The starting design was a nanobody of 113 residues, set against a helical face of an anti-sigma factor antagonist from Streptomyces. Its CDR2 lay along the helices, flanked by contacts from CDR1, CDR3 and the framework. All structures and outcomes described here were computed, and none was confirmed by experiment.

Target sequence: MEEGQYYPRLDGPRRAAGGTTVLELRGDLDILAVSVLSDRLDEFTGAQGADLVIDLRAVTFIDCAGLSLLSRARHRTRQRGGRLRLTGVVAGGSVARLLRMTGLRGDFETVPEEAGSEDALAADGADRDGLPAGADDIAVA

Starting nanobody: DVQLQASGGGSVQAGGSLRLSCVASQNILSFNFMGWYRQVPGSQRERVALIMNGIIDYAGSVEGRFTISRDNAKNSIYLQMNNLKPEDSAVYYCRALDDYLYWGQGTQVTVSS

Here is the predicted structure of the unmutated complex.
């Protein structure tokens, strides 16, 4: 149905605490993703000293062409004194499996999903003082 | 079924060089992933160098000392290993991926101090 569910996309950038830039990848990470996303990823990974997190929660599939996007991003970031981390690498999911099968798991720094950027905003958006009032709950938590 | 045969291992003193070869029984142009791994007895296999969709990736411990390359006409990939260290001693394996994972037989590299 919706073309967008599987079509590869990069959403963002989104700024997180500490100056980290979050880039969300979505859809199928395959050879089409290389074709449509490489230039945009290169813009972020080409910056000197970039601090990037790539969020993979919305990735529906990955193969070795898609993995090459992540490897290229890591290489470019490291060459320029930056840092690249992955989040949303779900145990038992396709990304985790492919990283293990290829032996690349130890080369990528992973972080737990930050308490969801939206959820964290809703839950602790005020860092807070005020605690909620149930404010929370505007955002789903 | 794809067969991969790694060769070129041997014994060398620290600081020396070796070149490993891996020959595939089928045309390697269809593989979008090929690479070298190594294993010390009692440990898991670890990645050394990969070619994925034309992108080359090295383990940090070998970057700058090892070079992976491929020769499509000979259905082969190579690993040039320079400035070898005792910790590079291992059985080296090549691997390819299309729909299935294939391992070749390994070739022993031994680096003496």
């Amino acid at each position: 149905m919706e073309e967008g569910q599987y079509y590869p996309r990069l959403d963002g950038p989104r700024r997180a605490a500490g100056g980290t830039t979050v880039l969300e990848l979505r859809g199928d990470l395959d050879i089409l993703a290389v074709s449509v996303l490489s230039d945009r990823l290169d813009e972020f990974t080409g910056a000197q000293g970039a601090d990037l997190v790539i969020d993979l929660r919305a990735v529906t599939f990955i193969d070795c062409a898609g993995l090459s996007l992540l490897s290229r991003a890591r290489h470019r970031t490291r060459q320029r004194g930056g840092r690249l981390r992955l989040t949303g690498v779900v145990a038992g999911g396709s990304v985790a499996r492919l990283l293990r099968m290829t032996g690349l798991r130890g080369d990528f720094e992973t972080v737990p999903e930050e308490a969801g950027s939206e959820d964290a905003l809703a839950a602790d958006g005020a860092d807070r003082d005020g605690l909620p009032a149930g404010a929370d709950d505007i955002a789903v938590a | 079924d794809v067969q991969l045969q790694a060769s070129g291992g041997g014994s060398v003193q620290a600081g020396g060089s070796l070149r490993l070869s891996c020959v595939a029984s089928q045309n390697i142009l269809s593989f979008n992933f090929m690479g070298w791994y190594r294993q010390v007895p009692g440990s898991q296999r670890e990645r050394v160098a990969l070619i994925m969709n034309g992108i080359i990736d090295y383990a940090g411990s070998v970057e700058g000392r090892f070079t992976i390359s491929r020769d499509n006409a000979k259905n082969s990939i190579y690993l040039q290993m320079n400035n070898l260290k005792p910790e590079d001693s291992a059985v080296y394996y090549c691997r390819a991926l299309d729909d299935y994972l294939y391992w070749g037989q390994g070739t022993q590299v031994t680096v003496s101090s």

Residues are numbered sequentially along each chain, not by an antibody scheme. The binder's Phe33, Leu50, Met52 and Leu97 covered a largely nonpolar patch formed by the target's Cys64, Leu67, Thr102 and Leu104. Around it, binder Tyr37 and Arg95 made hydrogen bonds to the backbone of target Thr102 and Met101, respectively, and binder Arg47 formed a salt bridge with target Asp107. This design was the first baseline, the running best against which each variant was compared.

The first variant changed phenylalanine 33 to tryptophan and methionine 52 to threonine. Phe33, in CDR1, had rested on the target's Cys64 and Thr102, and Met52, in CDR2, on its Leu67 and Leu104. The predicted effect was negative, and the binder could not be placed reliably. A wider ring may have crowded one site, or a shorter side chain left the other uncovered.

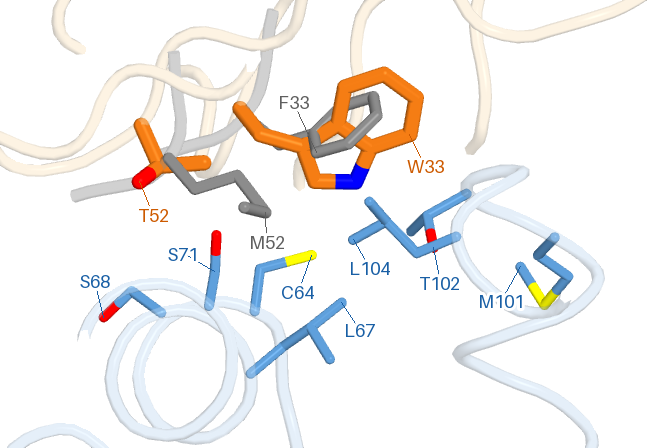
Phenylalanine 33 to tryptophan and methionine 52 to threonine near target Cys64, Leu67, Thr102 and Leu104, with old side chains gray, new ones orange and target residues blue. These views use one predicted model apiece and draw its polar contacts as dashes; the discussion ignores those that don't recur across predictions.

Methionine 52 to tryptophan was then combined with isoleucine 55 to threonine, altering the CDR2 residues that touched the target's two leucines and its Ser68. This variant came out behind in the prediction, with no dependable placement. A rigid indole may fit poorly where a flexible methionine lay, although the loss of isoleucine could also have mattered.

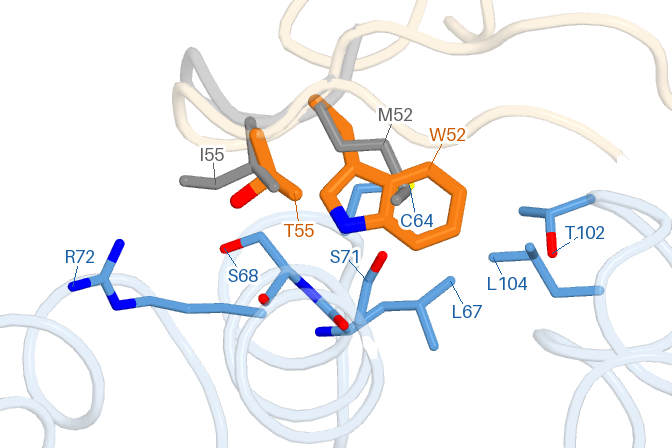
Methionine 52 to tryptophan and isoleucine 55 to threonine beside target Leu67, Ser68 and Leu104.

Asparagine 53 to threonine was tested alone, at a CDR2 position that lay against target Ala65. The predicted effect was negative, and the arrangement of the complex became uncertain. Threonine is shorter and branches close to the backbone, so it may have reached the target less well.

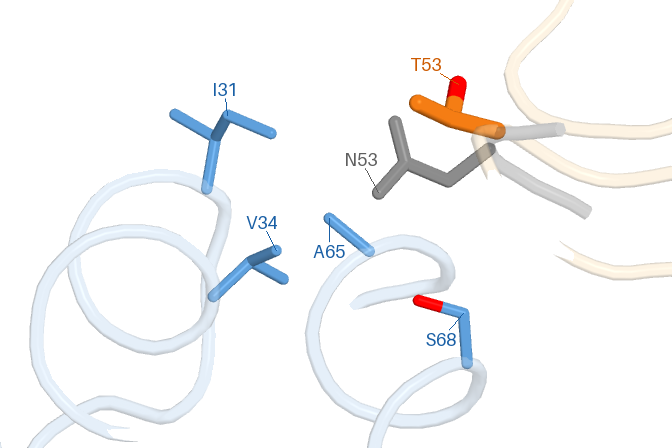
Asparagine 53 to threonine near target Ile31, Val34, Ala65 and Ser68.

Another variant joined isoleucine 55 to asparagine with arginine 95 to tyrosine. Ile55 had touched target Ser68, while Arg95, in CDR3, had bonded to the backbone of target Met101. The pair came out behind in the prediction and yielded no trustworthy complex. Tyrosine probably could not reproduce the arginine's hydrogen bond, but the two replacements were not separated.

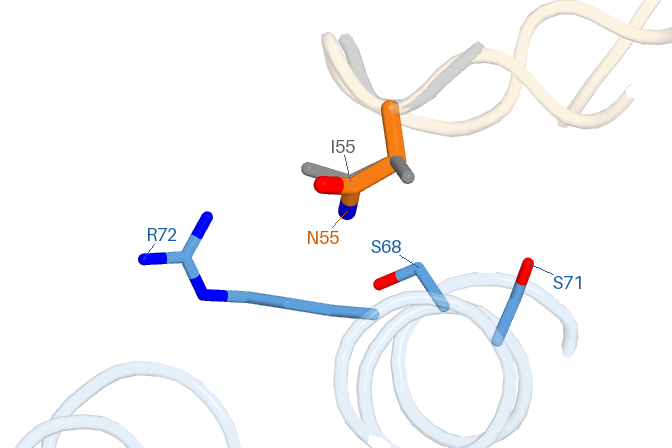
Isoleucine 55 to asparagine beside target Ser68, Ser71 and Arg72.

Leucine 97 to tryptophan enlarged a CDR3 side chain whose only partner had been target Cys64. The predicted effect was large and positive. Trp97 kept that contact and spread across the target's Leu98, Met101, Thr102 and Pro132. The target's C-terminal tail also met the framework: binder Gln44 touched Val140, and binder Arg45 lay against Ile138 and made a backbone hydrogen bond with Ala141. The broad ring probably filled nonpolar space that leucine had left open and helped to seat the tail. This variant became the baseline.

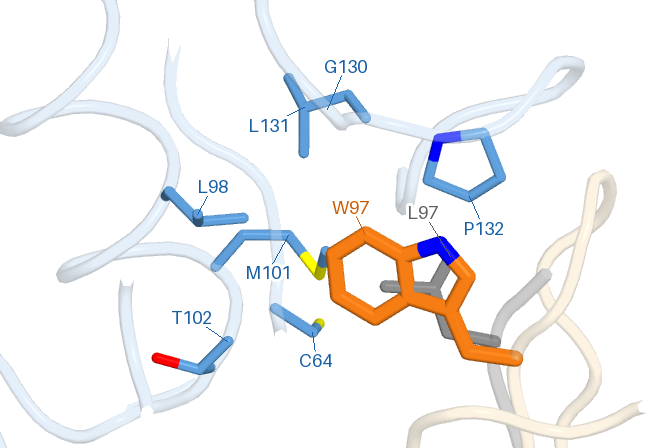
Leucine 97 to tryptophan among target Cys64, Leu98, Met101, Thr102 and Pro132.

Tryptophan 97 to serine and leucine 101 to asparagine next altered the ring that spanned this patch and the CDR3 leucine that leaned on target Pro132. The variant came out far behind in the prediction. Neither new residue held a lasting contact, the binder moved, and its Tyr37 and Gln44 lost touch with target Val140. Small polar groups apparently offered too little surface to hold these nonpolar partners.

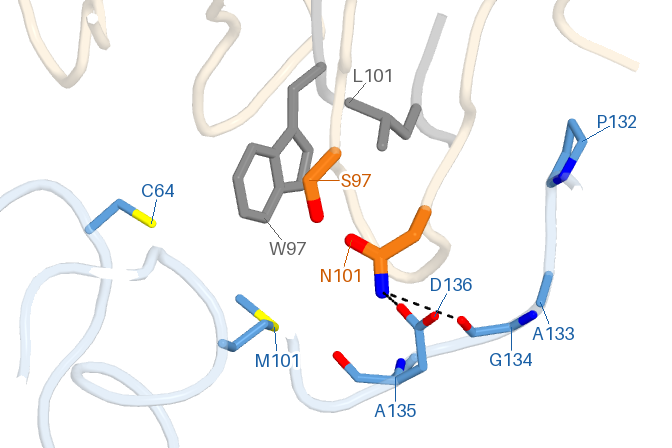
Tryptophan 97 to serine and leucine 101 to asparagine near target Cys64, Met101 and Pro132.

Aspartate 98 to isoleucine was paired with leucine 101 to arginine. Binder Asp98 had only grazed target Pro132, the proline on which Leu101 rested. Here the predicted effect was strongly negative. Both new side chains failed to engage the target consistently, the binder sat differently, and framework contacts with target Ile138 and Val140 disappeared. A charge at position 101 may have been ill suited to the nonpolar surroundings, though the isoleucine cannot be excluded.

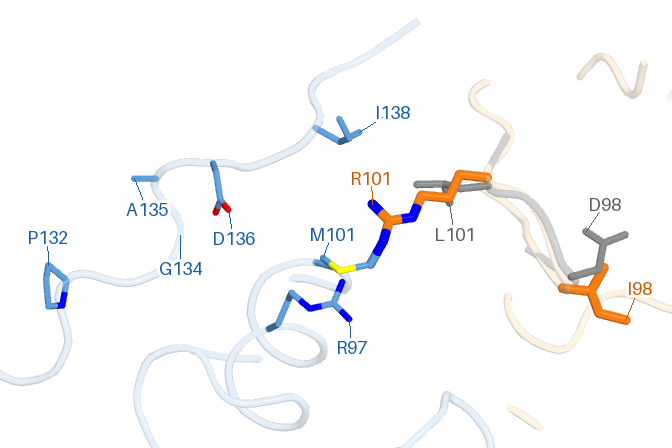
Aspartate 98 to isoleucine and leucine 101 to arginine near target Met101, Pro132 and Asp136.

Phenylalanine 33 to serine and arginine 95 to leucine exchanged the ring over target Cys64 and Thr102 and the hydrogen-bond donor to target Met101. In the prediction this variant fell far behind, and no reliable binding mode emerged. Serine covers little surface and a leucine side chain cannot form hydrogen bonds, so either loss could have been responsible.

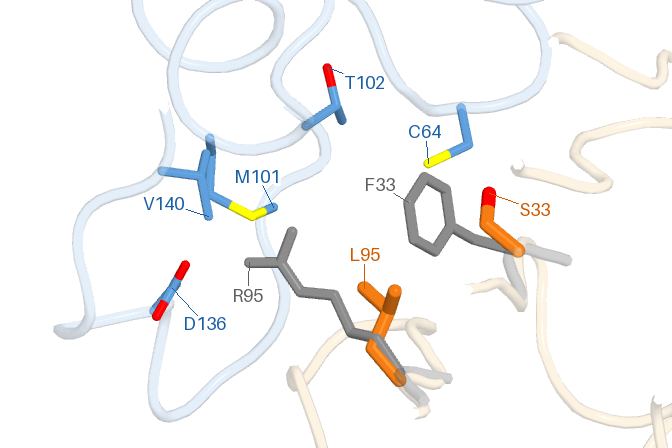
Phenylalanine 33 to serine and arginine 95 to leucine near target Cys64, Met101 and Thr102.

Asparagine 32 to tyrosine, at a CDR1 position that just brushed target Cys64, came with arginine 95 to glycine, again at the partner of target Met101. The predicted effect was large and negative, leaving the binder's position unresolved. The missing arginine bond was a plausible cause, although the added bulk at position 32 may have contributed.

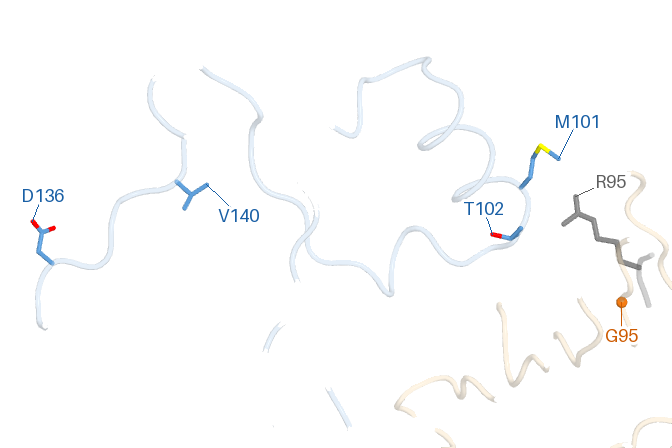
Arginine 95 to glycine near target Met101, Thr102 and Val140.

The next variant carried asparagine 53 to serine and leucine 101 to isoleucine. In the baseline, Asn53 lightly touched the target's Ile31, Val34, Ala65 and Ser68, and Leu101 met its Pro132. The variant came out far behind in the prediction and could not be positioned with confidence. The earlier contacts did not explain so large a loss from such modest replacements.

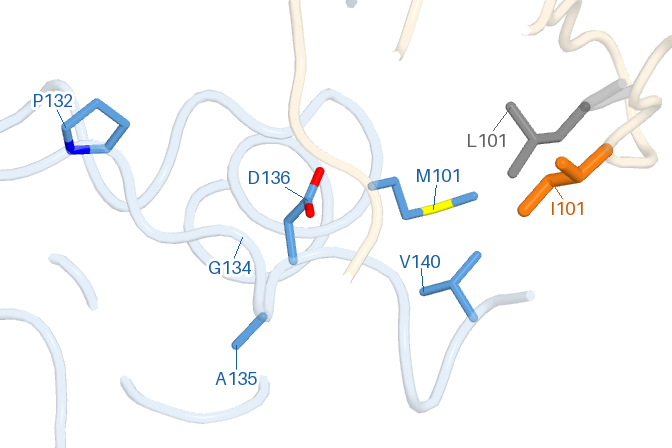
Leucine 101 to isoleucine near target Met101, Pro132 and Ala135.

Phenylalanine 33 to arginine and leucine 101 to tryptophan changed the residues facing the target's Cys64 and Thr102 and its Pro132, respectively. A strongly negative effect was predicted, with no credible complex. Burying a charge at position 33 would probably be costly, so the result said little about tryptophan at 101.

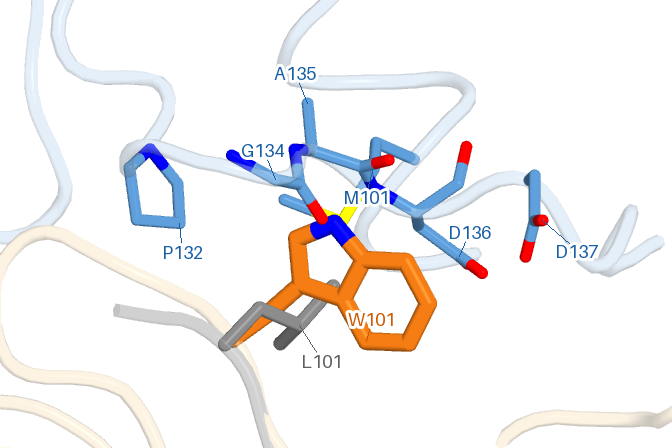
Leucine 101 to tryptophan near target Met101, Pro132 and Asp136.

Phenylalanine 33 to tyrosine was tried with leucine 50 to tyrosine. The first added a hydroxyl to the ring over target Cys64 and Thr102, and the second replaced a CDR2 residue lying on target Leu104. Together they came out far behind in the prediction, and the binder's placement was doubtful. This part of the interface may have lacked room for either tyrosine or partners for their hydroxyls.

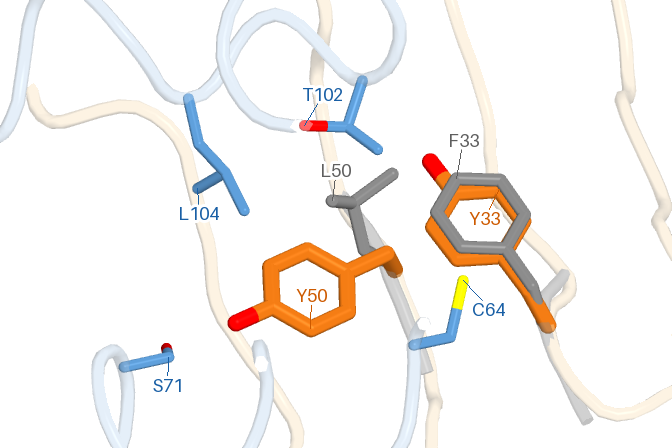
Phenylalanine 33 to tyrosine and leucine 50 to tyrosine near target Cys64, Thr102 and Leu104.

Phenylalanine 33 to threonine examined the contact with target Cys64 and Thr102 in isolation. The predicted effect was large and negative, again without a dependable structure. This single replacement showed that the position mattered in its own right. Since larger, smaller and charged residues had all appeared in variants that lost ground, the site probably suited both the size and the nonpolar character of phenylalanine.

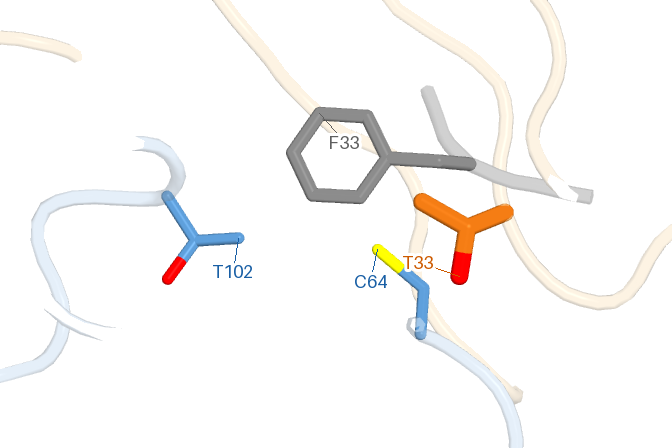
Phenylalanine 33 to threonine beside target Cys64 and Thr102.

Methionine 52 to isoleucine and asparagine 53 to glycine shortened two CDR2 neighbors. Met52 had covered target Leu67, Ser68 and Leu104, while Asn53 had skimmed the surface around target Ala65. The variant came out behind in the prediction. Ile52 kept Leu67 and Ser68 but no longer reached Leu104, and Gly53 made only a faint contact with Ser68. A new salt bridge between binder Asp57 and target Arg74 apparently did not make up for the reduced packing.

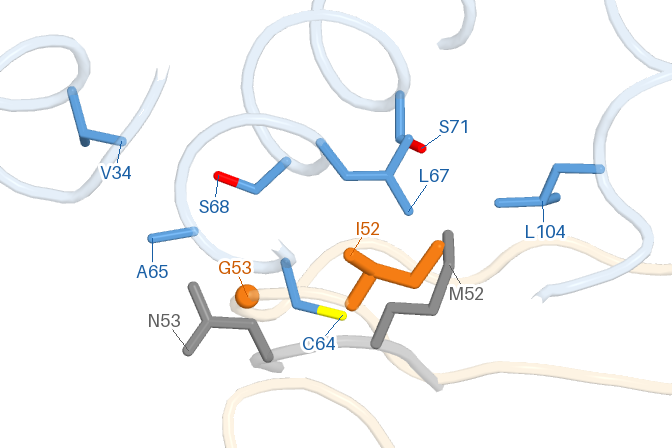
Methionine 52 to isoleucine and asparagine 53 to glycine near target Ala65, Leu67, Ser68 and Leu104.

Aspartate 98 to tryptophan and leucine 101 to phenylalanine placed aromatic rings at the two CDR3 positions that had grazed and rested on target Pro132. The predicted effect was positive. Phe101 reached the target's Cys64, Met101, Pro132 and Ala135, while binder Trp97 gave up its contact with Met101 and Trp98 found no consistent partner. The phenylalanine, linking the helical patch to the tail, seemed the likelier contributor, but it was not tested alone. Both replacements entered the baseline.

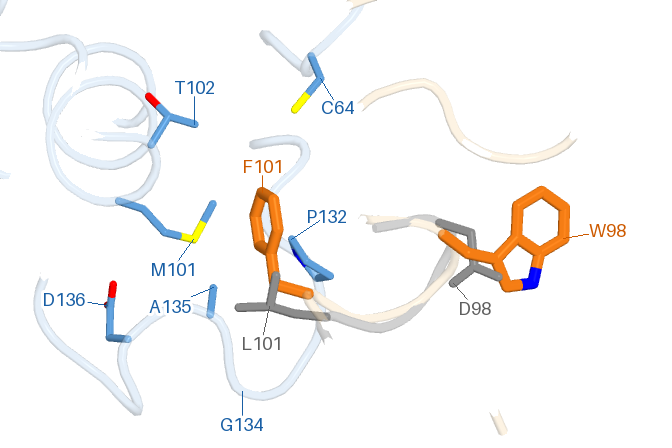
Aspartate 98 to tryptophan and leucine 101 to phenylalanine near target Cys64, Met101, Pro132 and Ala135.

Methionine 52 to glutamine put a polar side chain of similar length over target Leu67, Ser68 and Leu104. It came out behind in the prediction. Gln52 formed a hydrogen bond with target Ser71, and binder Asn53 gained one with Ser68, but position 52 lost its packing against both leucines. Covering that hydrophobic surface was apparently worth more than the added polar bonds.

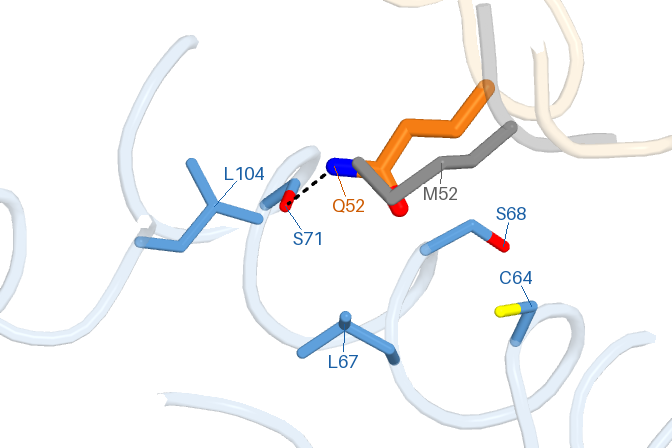
Methionine 52 to glutamine near target Leu67, Ser68, Ser71 and Leu104.

Asparagine 53 to leucine was combined with isoleucine 55 to glutamate. Asn53 had made only glancing contacts around target Ala65, and Ile55 by now lay against target Ser68, Ser71 and Arg72. For this pair the predicted effect was positive. Leu53 settled against the target's Ile31, Val34 and Ala65. Glu55 stayed beside Ser71, formed a salt bridge with Arg72 and made a hydrogen bond to His75. Each replacement appeared to match its surroundings, one nonpolar and one basic, though their separate shares remained unknown. Both were carried into the baseline.

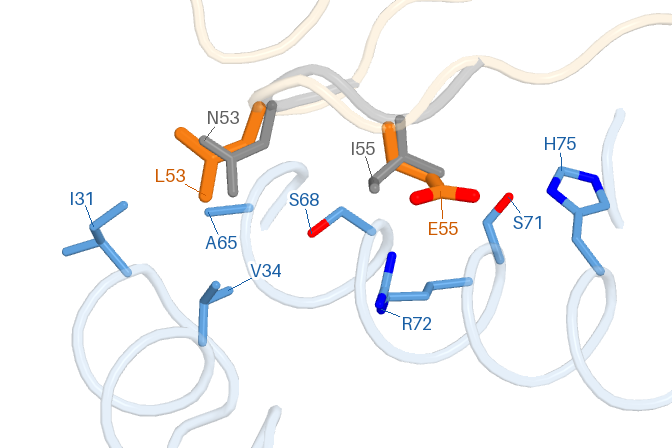
Asparagine 53 to leucine and isoleucine 55 to glutamate near target Ile31, Val34, Ala65, Arg72 and His75.

Leucine 50 to tyrosine was then paired with aspartate 57 to valine. Leu50 had rested on target Leu104, and Asp57, also in CDR2, had hydrogen-bonded to target His75 while lying near the like charge of Asp107. The variant came out far behind in the prediction, with no reliable placement. Any relief of repulsion may have been outweighed by the lost hydrogen bond or by crowding from Tyr50, which had now appeared in two variants with large losses.

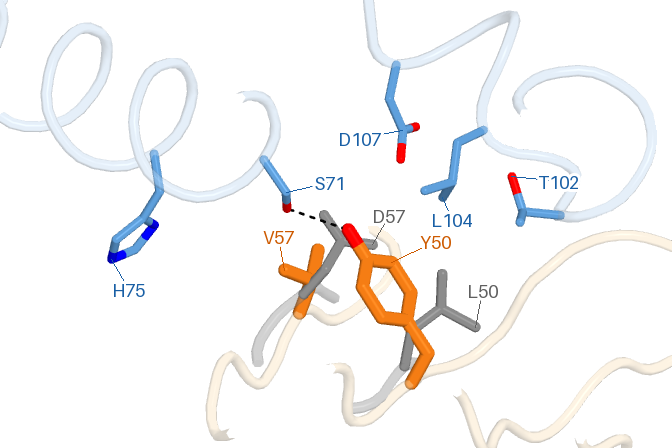
Leucine 50 to tyrosine and aspartate 57 to valine near target His75, Leu104 and Asp107.

The best design overall carried asparagine 53 to leucine, isoleucine 55 to glutamate, leucine 97 to tryptophan, aspartate 98 to tryptophan and leucine 101 to phenylalanine. It came out far ahead of the starting design in the prediction, and its interface was modelled with confidence.

Final nanobody: DVQLQASGGGSVQAGGSLRLSCVASQNILSFNFMGWYRQVPGSQRERVALIMLGEIDYAGSVEGRFTISRDNAKNSIYLQMNNLKPEDSAVYYCRAWWDYFYWGQGTQVTVSS

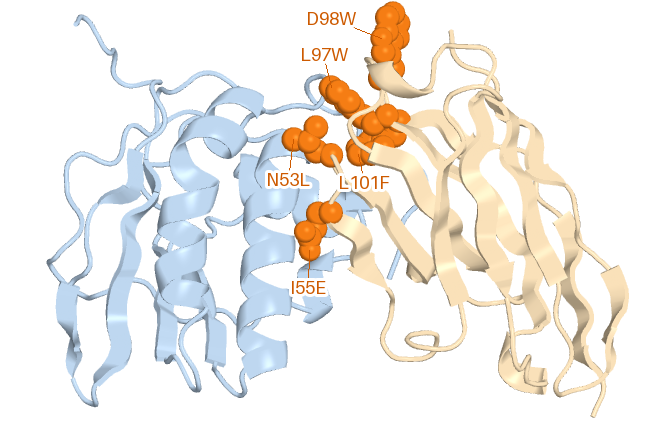
The whole final complex, with the target pale blue, the binder pale orange and the side chains that differ from the start as orange spheres.

Taken together, the predictions favored a closely fitted hydrophobic center: binder Phe33 over target Cys64 and Thr102, Leu50 on Leu104, and a long, flexible Met52 reaching both Leu67 and Leu104. They also favored aromatic side chains at CDR3 positions 97 and 101. In the final model, Phe101 covered the target's Cys64, Leu98, Met101 and Leu131, while Trp97 had moved against Gly130 and bonded to its backbone. The target's tail, from Ile138 to Ala141, lay along the binder's framework.

At the edge, the predictions favored a nonpolar residue at binder position 53, facing target Ile31, Val34 and Ala65, together with an acid at 55, facing Arg72 and His75. The best design also retained the backbone hydrogen bonds made by its Tyr37 and Arg95, the salt bridge from its Arg47 to target Asp107, and an Asp57 that bonded to target His75. The predictions weighed against replacing Phe33 and against shortening Met52 or making it polar. On the less certain evidence of paired replacements, they also disfavored removing Arg95, placing tyrosine at 50, and putting small polar or charged side chains on the CDR3 face that met the target's nonpolar patch.